# Fitting a nanobody to a charged and greasy surface

How can a binder cover acidic side chains and oily ones that lie side by side? Carboxylates need polar partners when they lose their water, while hydrocarbon prefers a close, dry fit. A response regulatory domain-containing protein from Spirosoma poses this problem.

Target sequence: MKSDNKWVALLDEDQDDFMILQQGINTWAPNLELHWFKSFTQFEQLLQTDMNLPSSIVLNGISPTGSEIDWIKRFKLDSRLAKIPIIILTEEYWEAQNQLYRAAGVFDYQPKPVSQSDLKHFIGRISDSITI

Starting nanobody: QVQLVESGGGLVQAGGSLRLSCAASGSISNVLAKGWYRQAPGKQRELVATIFKKGRLLYADSVKGRFTISRDNAKNTVYLQMNSLKPEDTAVYYCRHDIGRSGVIVDYWGQGTQVTVSS

Modelled complex:
């Protein structure tokens, strides 16, 4: 069923990341839909349809270099897509990586949650990205 | 078609330990998450700990550092080791499994096991 609810794209190969975020959205942002994409290519193929654009993108960040940064920059140069906030979800937080992602136009850079309060905080950042 | 049987609950003094077990049987395929929830009298059911299919863990803040979730996939069993127990840990503890079926996730629950921590 096509929904009128705002939706968030998760670009991440990890099924556990999807399950964790789904649990958080169900608990603290139940009006948001989470759609899971395992690759940039899969997500880009969807964007070529008549489907509504996501209100926010969560990207599993591996490194703010190379093809990842090139993808983010191309996304930000497309006037149709540039306003969509991107949040990076990382295995391990490094301030140098935060600076590189922010320079590329990323909205936020957060470590993967390990507790209920971490998860609540992350869902809050998604909500913040959508309302601003 | 999925049955969850908890064991290991009981009465324990503050500072003590208990180990809960949850054995799963029946049509067990595509289990995406296993976990423990608890409900104290007059309170809503709350998450205690979850272990996800690929090994990610999530804990309630009140139990992090004291409780450890683990599993034995060969026995279809999930465990909760509860150390440094406090009276506020008194609750009925429920085992939960989240199973993926044809694009939807179905949750299954055990009947619960009482844990009582006396001061």

All structures and binding effects here, however believable, are computed rather than measured. Numbering is sequential along each chain, with no antibody scheme.

The site includes a target helix bearing D16, D17, M19 and I20, and a stretch from K112 to S117 where a loop enters another helix. Each mutant is compared with the baseline, the best design so far.

## 1. R56Y

Binder R56, in CDR2, forms a salt bridge with target D17, hydrogen-bonds to D16 and the P113 backbone, and touches I20 and the like-charged K112. Can tyrosine replace it?

Result: The mutant ranks worse and is dropped. Tyrosine keeps the hydrogen bonds and rests against P113, but loses the salt bridge, which probably outweighs any relief from repulsion.

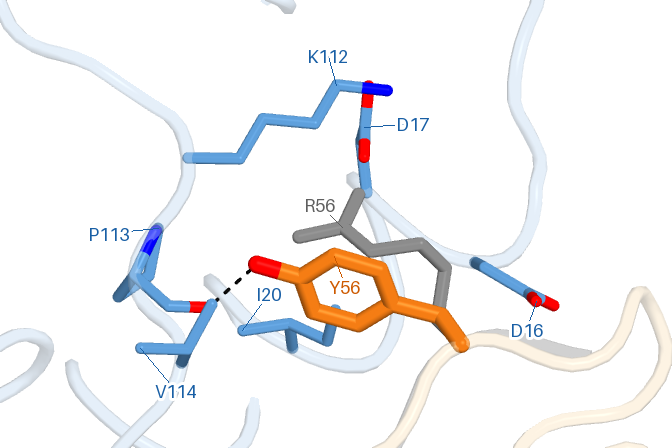
R56Y near target D16, D17 and K112, with the old side chain gray, the new one orange and target residues blue. The close-ups each come from a single predicted structure, whose polar contacts are dashed; only those that persist from model to model count as bonds in the text.

## 2. A33Y

Binder A33, in CDR1, only grazes target M19. What does a large ring do here?

Result: The modelled interface deteriorates, so alanine stays. Y33 does lie against M19, and binder Y59 gains a backbone hydrogen bond to target V114. These added contacts do not explain the decline.

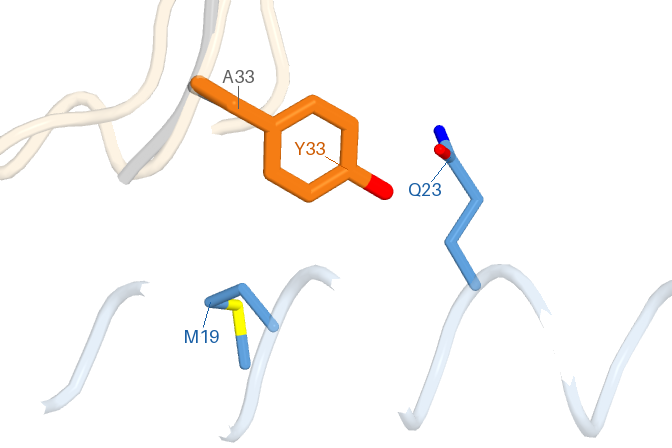
A33Y with target M19 and Q23.

## 3. K54L and L58N

In CDR2, K54 touches target D16 and bonds to it through the backbone, while L58 rests on target V114 and S115. What if the first turns oily and the second polar?

Result: The pair is far inferior by the score and is discarded. No reliable binding pose emerges. Losing nonpolar contact with V114 could be responsible, but the mutations cannot be separated here.

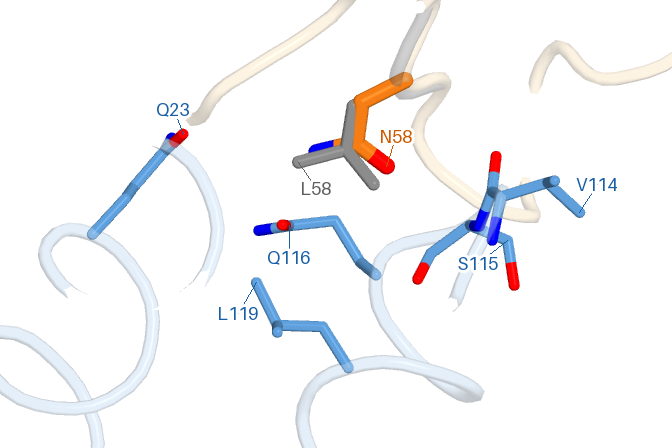
L58N laid onto the earlier design's pose, near target V114, S115 and L119.

## 4. L58P

Could proline, also nonpolar, take over binder L58's contact with target V114 and S115?

Result: This is predicted to impair binding greatly, and leucine remains. The model finds no convincing placement. Proline has less reach and constrains the backbone, either of which might spoil the fit.

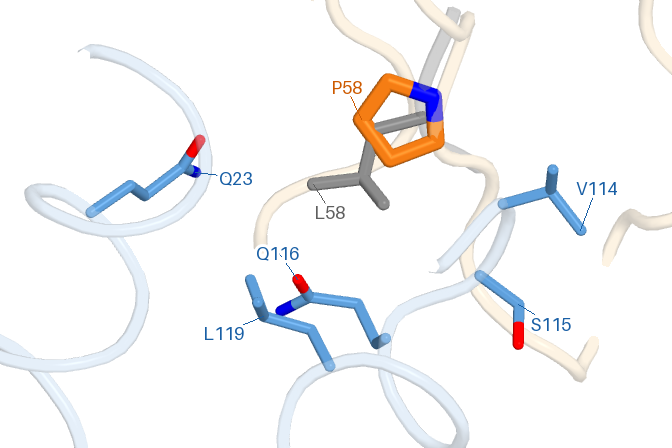
L58P superimposed on the earlier design's pose, near target V114, S115 and L119.

## 5. G55T

Binder G55, in CDR2, hydrogen-bonds to target D16 through its backbone. Is there room for a small, branched side chain?

Result: The modelled interaction gets weaker, so glycine is kept. The bond survives, suggesting that the cost lies in loop shape: glycine adopts backbone angles that threonine finds difficult.

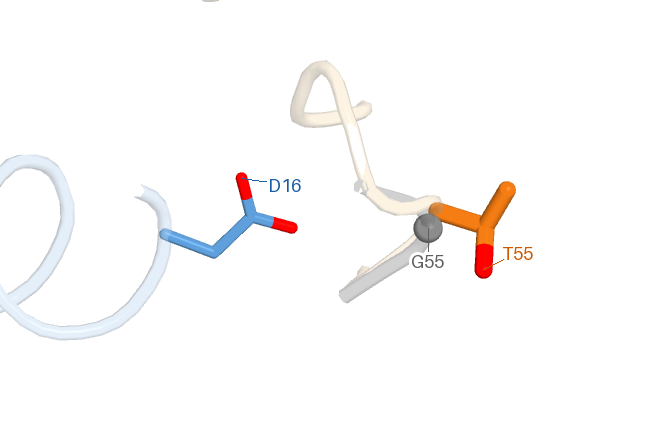
G55T beside target D16.

## 6. F52K

Binder F52, in CDR2, lies across target D16, M19 and I20. With an acid so near, does lysine suit this spot?

Result: The mutant ranks far worse and is set aside. Its pose is too uncertain to interpret. Presumably M19 and I20 need a broad nonpolar face, which a thin, charged chain cannot supply.

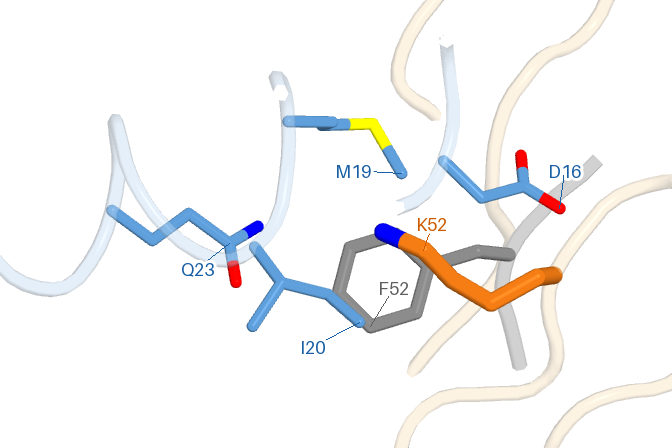
F52K with target D16, M19, I20 and Q23.

## 7. R56Q

Binder R56 sits between target D17 and K112, attracted by one and repelled by the other. How does neutral, polar glutamine fare?

Result: It is inferior by the score, and the baseline stands. Q56 holds on to D16 and I20 but loses D17, K112 and P113. As with tyrosine, the missing positive charge is a likely cause.

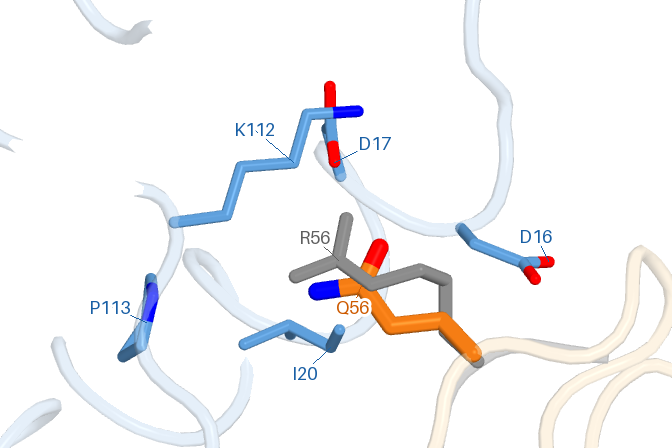
R56Q among target D16, D17, I20, K112 and P113.

## 8. G55Y

What happens when binder G55, with its backbone bond to target D16, acquires an aromatic side chain?

Result: The modelled interface deteriorates sharply, and the mutation is rejected. The bond disappears, and Y55 merely brushes D16. The ring may distort the loop more than threonine does.

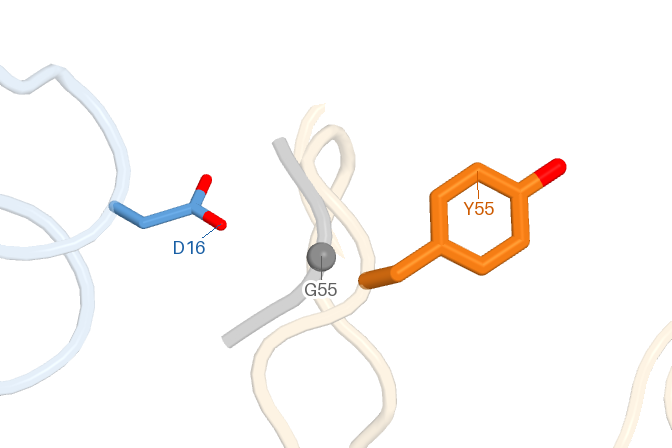
G55Y beside target D16.

## 9. Y59S

Binder Y59, in CDR2, pairs backbone to backbone with target Q116. Does it matter if the side chain shrinks to serine?

Result: The modelled interface improves, and this mutant becomes the baseline. S59 keeps the Q116 bond and adds a backbone bond to V114. The smaller residue may let the chains align better, although that bond also appears with A33Y and cannot guarantee a gain.

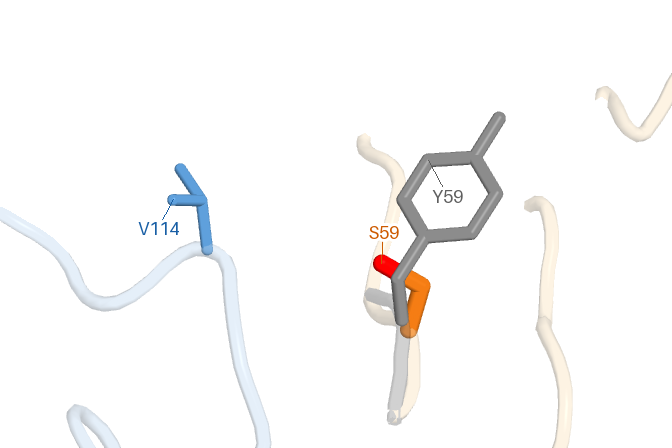
Y59S near target V114.

## 10. L32R

Binder L32, in CDR1, leans on target M19. Can arginine's long stem do the same job?

Result: The change is predicted to impair binding and is not retained. R32 still touches M19, but I105 in the binder's CDR3 no longer does. A charged group seems to disturb this nonpolar cluster.

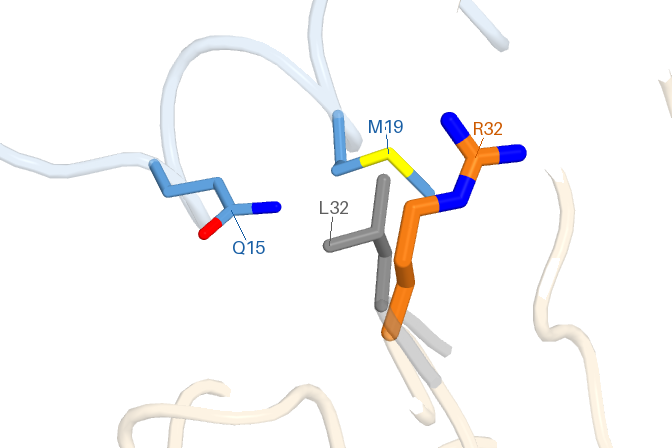
L32R with target Q15 and M19.

## 11. R56K

Binder R56 pairs with target D17 and bonds to the P113 backbone. What if the charge stays but its shape changes to lysine's?

Result: The modelled interaction gets stronger, and K56 joins S59 in the baseline. Lysine gives up the P113 bond but forms salt bridges with D14, D17 and E91, despite K112 remaining close. Its compact ammonium group probably fits among these acids better than arginine's flat tip.

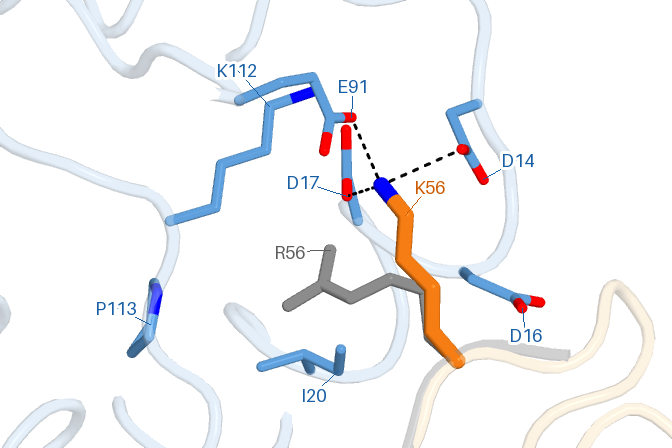
R56K with target D14, D16, D17, E91 and K112.

## 12. K54R and G100D

Binder K54 contacts target D16, whereas G100, in CDR3, has no lasting partner on the target. What do arginine and aspartate bring?

Result: The mutant is superior by the score, and both mutations carry forward. R54 adds a salt bridge to target D14, D100 makes no steady contact, and binder D98 loses touch with target M19. The bridge is a tempting explanation, but neither mutation is tested alone.

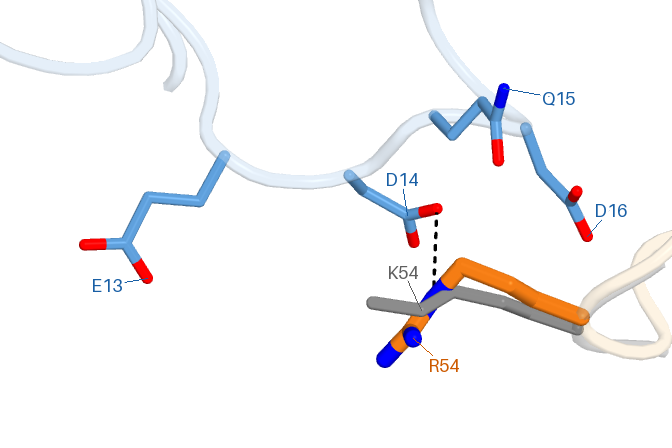
K54R near target E13, D14, Q15 and D16.

## 13. G55E and L58F

Binder G55 bonds to target D16, and L58 now touches target L119 as well as V114 and S115. How do an acid and a larger hydrophobe fare together?

Result: They rank far worse, leaving the baseline unchanged. E55 keeps its backbone bond and F58 also reaches I20 and Q116, but binder Y37 loses its hydrogen bond to target Q23, and S59 its bond to V114. Repulsion from D16, loop strain or crowding by the ring could each contribute.

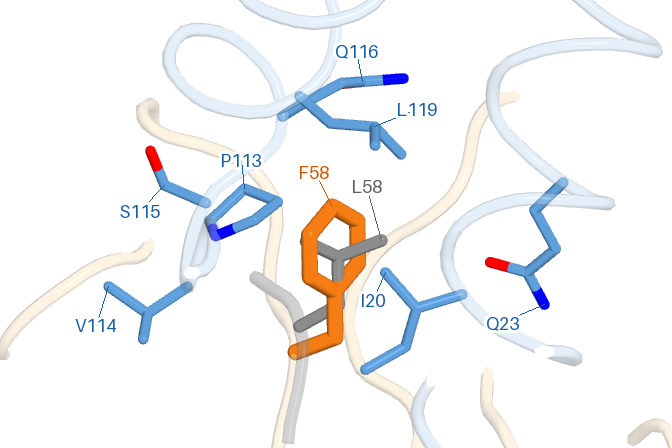
L58F among target I20, Q23, V114, Q116 and L119.

## 14. R54L

Binder R54 bridges to target D14 and contacts D16. How much changes with uncharged leucine?

Result: The mutant ranks about the same, so arginine stays. L54 loses the salt bridge but preserves the D16 contact and backbone bond. The bridge therefore appears dispensable, which casts doubt on it as the source of the gain in mutant 12. L58N also becomes the likelier culprit in mutant 3.

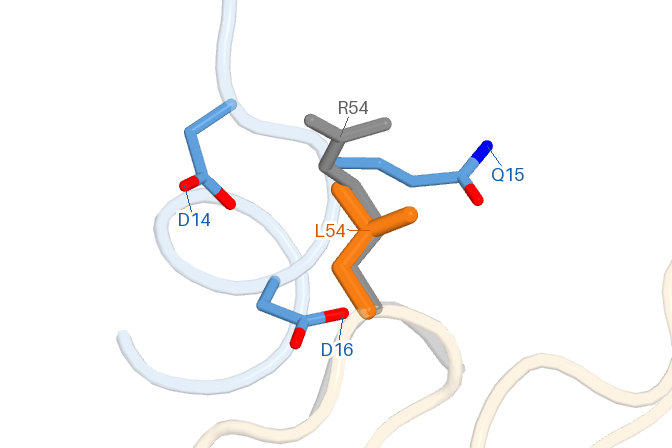
R54L near target D14, Q15 and D16.

## 15. L32N and L58F

Binder L32 now touches target Q15 and M19, while L58 covers V114, S115 and L119. What comes of pairing asparagine at 32 with phenylalanine at 58?

Result: The modelled interaction gets much weaker, and neither mutation is kept. N32 hydrogen-bonds to Q15, and binder K56 gains contact with D17, but both N32 and I105 leave M19. F58 again extends to I20 and Q116, and the Y37 bond to Q23 again breaks. That repetition points toward the ring without isolating it.

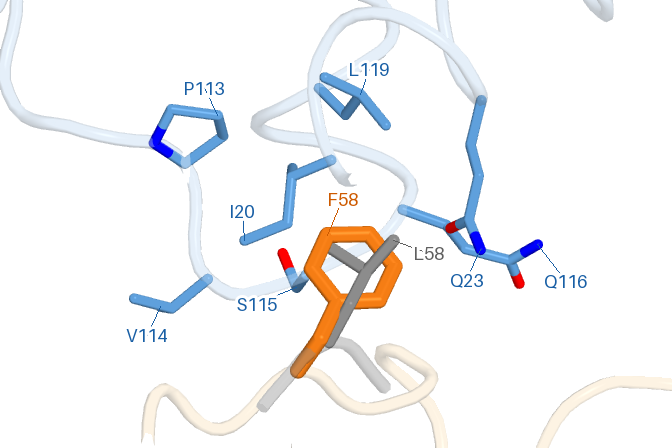
L58F, in the mutant with L32N, near target I20, Q23, V114 and L119.

## What this target wants

The best design is mutant 12, which carries K54R, R56K, Y59S and G100D and ranks far better than the start.

Final sequence: QVQLVESGGGLVQAGGSLRLSCAASGSISNVLAKGWYRQAPGKQRELVATIFKRGKLLSADSVKGRFTISRDNAKNTVYLQMNSLKPEDTAVYYCRHDIDRSGVIVDYWGQGTQVTVSS

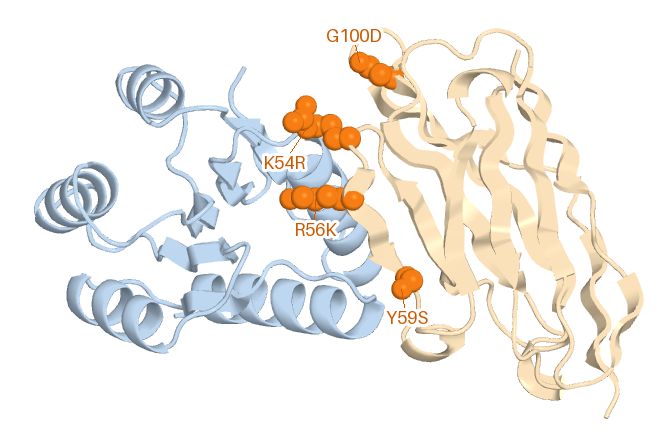
The final complex, target pale blue and binder pale orange, with side chains that differ from the start as orange spheres.

The predictions favor an interface carried by CDR2. The backbone of binder residues 53 to 56 holds target D16, with glycine preferred at 55. Position 56 wants a positive charge, best supplied by lysine, among target D14, D17 and E91. Position 54 accepts arginine or leucine.

Nonpolar side chains suit the neighboring surface: binder F52 over target M19 and I20, L32 and I105 against M19, and L58 against V114 and L119. Serine at 59 suits the backbone pairing with V114 and Q116, while framework residues Y37, L47 and D61 add contacts that no mutation tests directly.

The predictions argue against a side chain at 55, a neutral residue at 56, a positive charge at 32 or 52, tyrosine at 33 and proline at 58. Asparagine and phenylalanine at 58 are also suspect, though seen only in double mutants.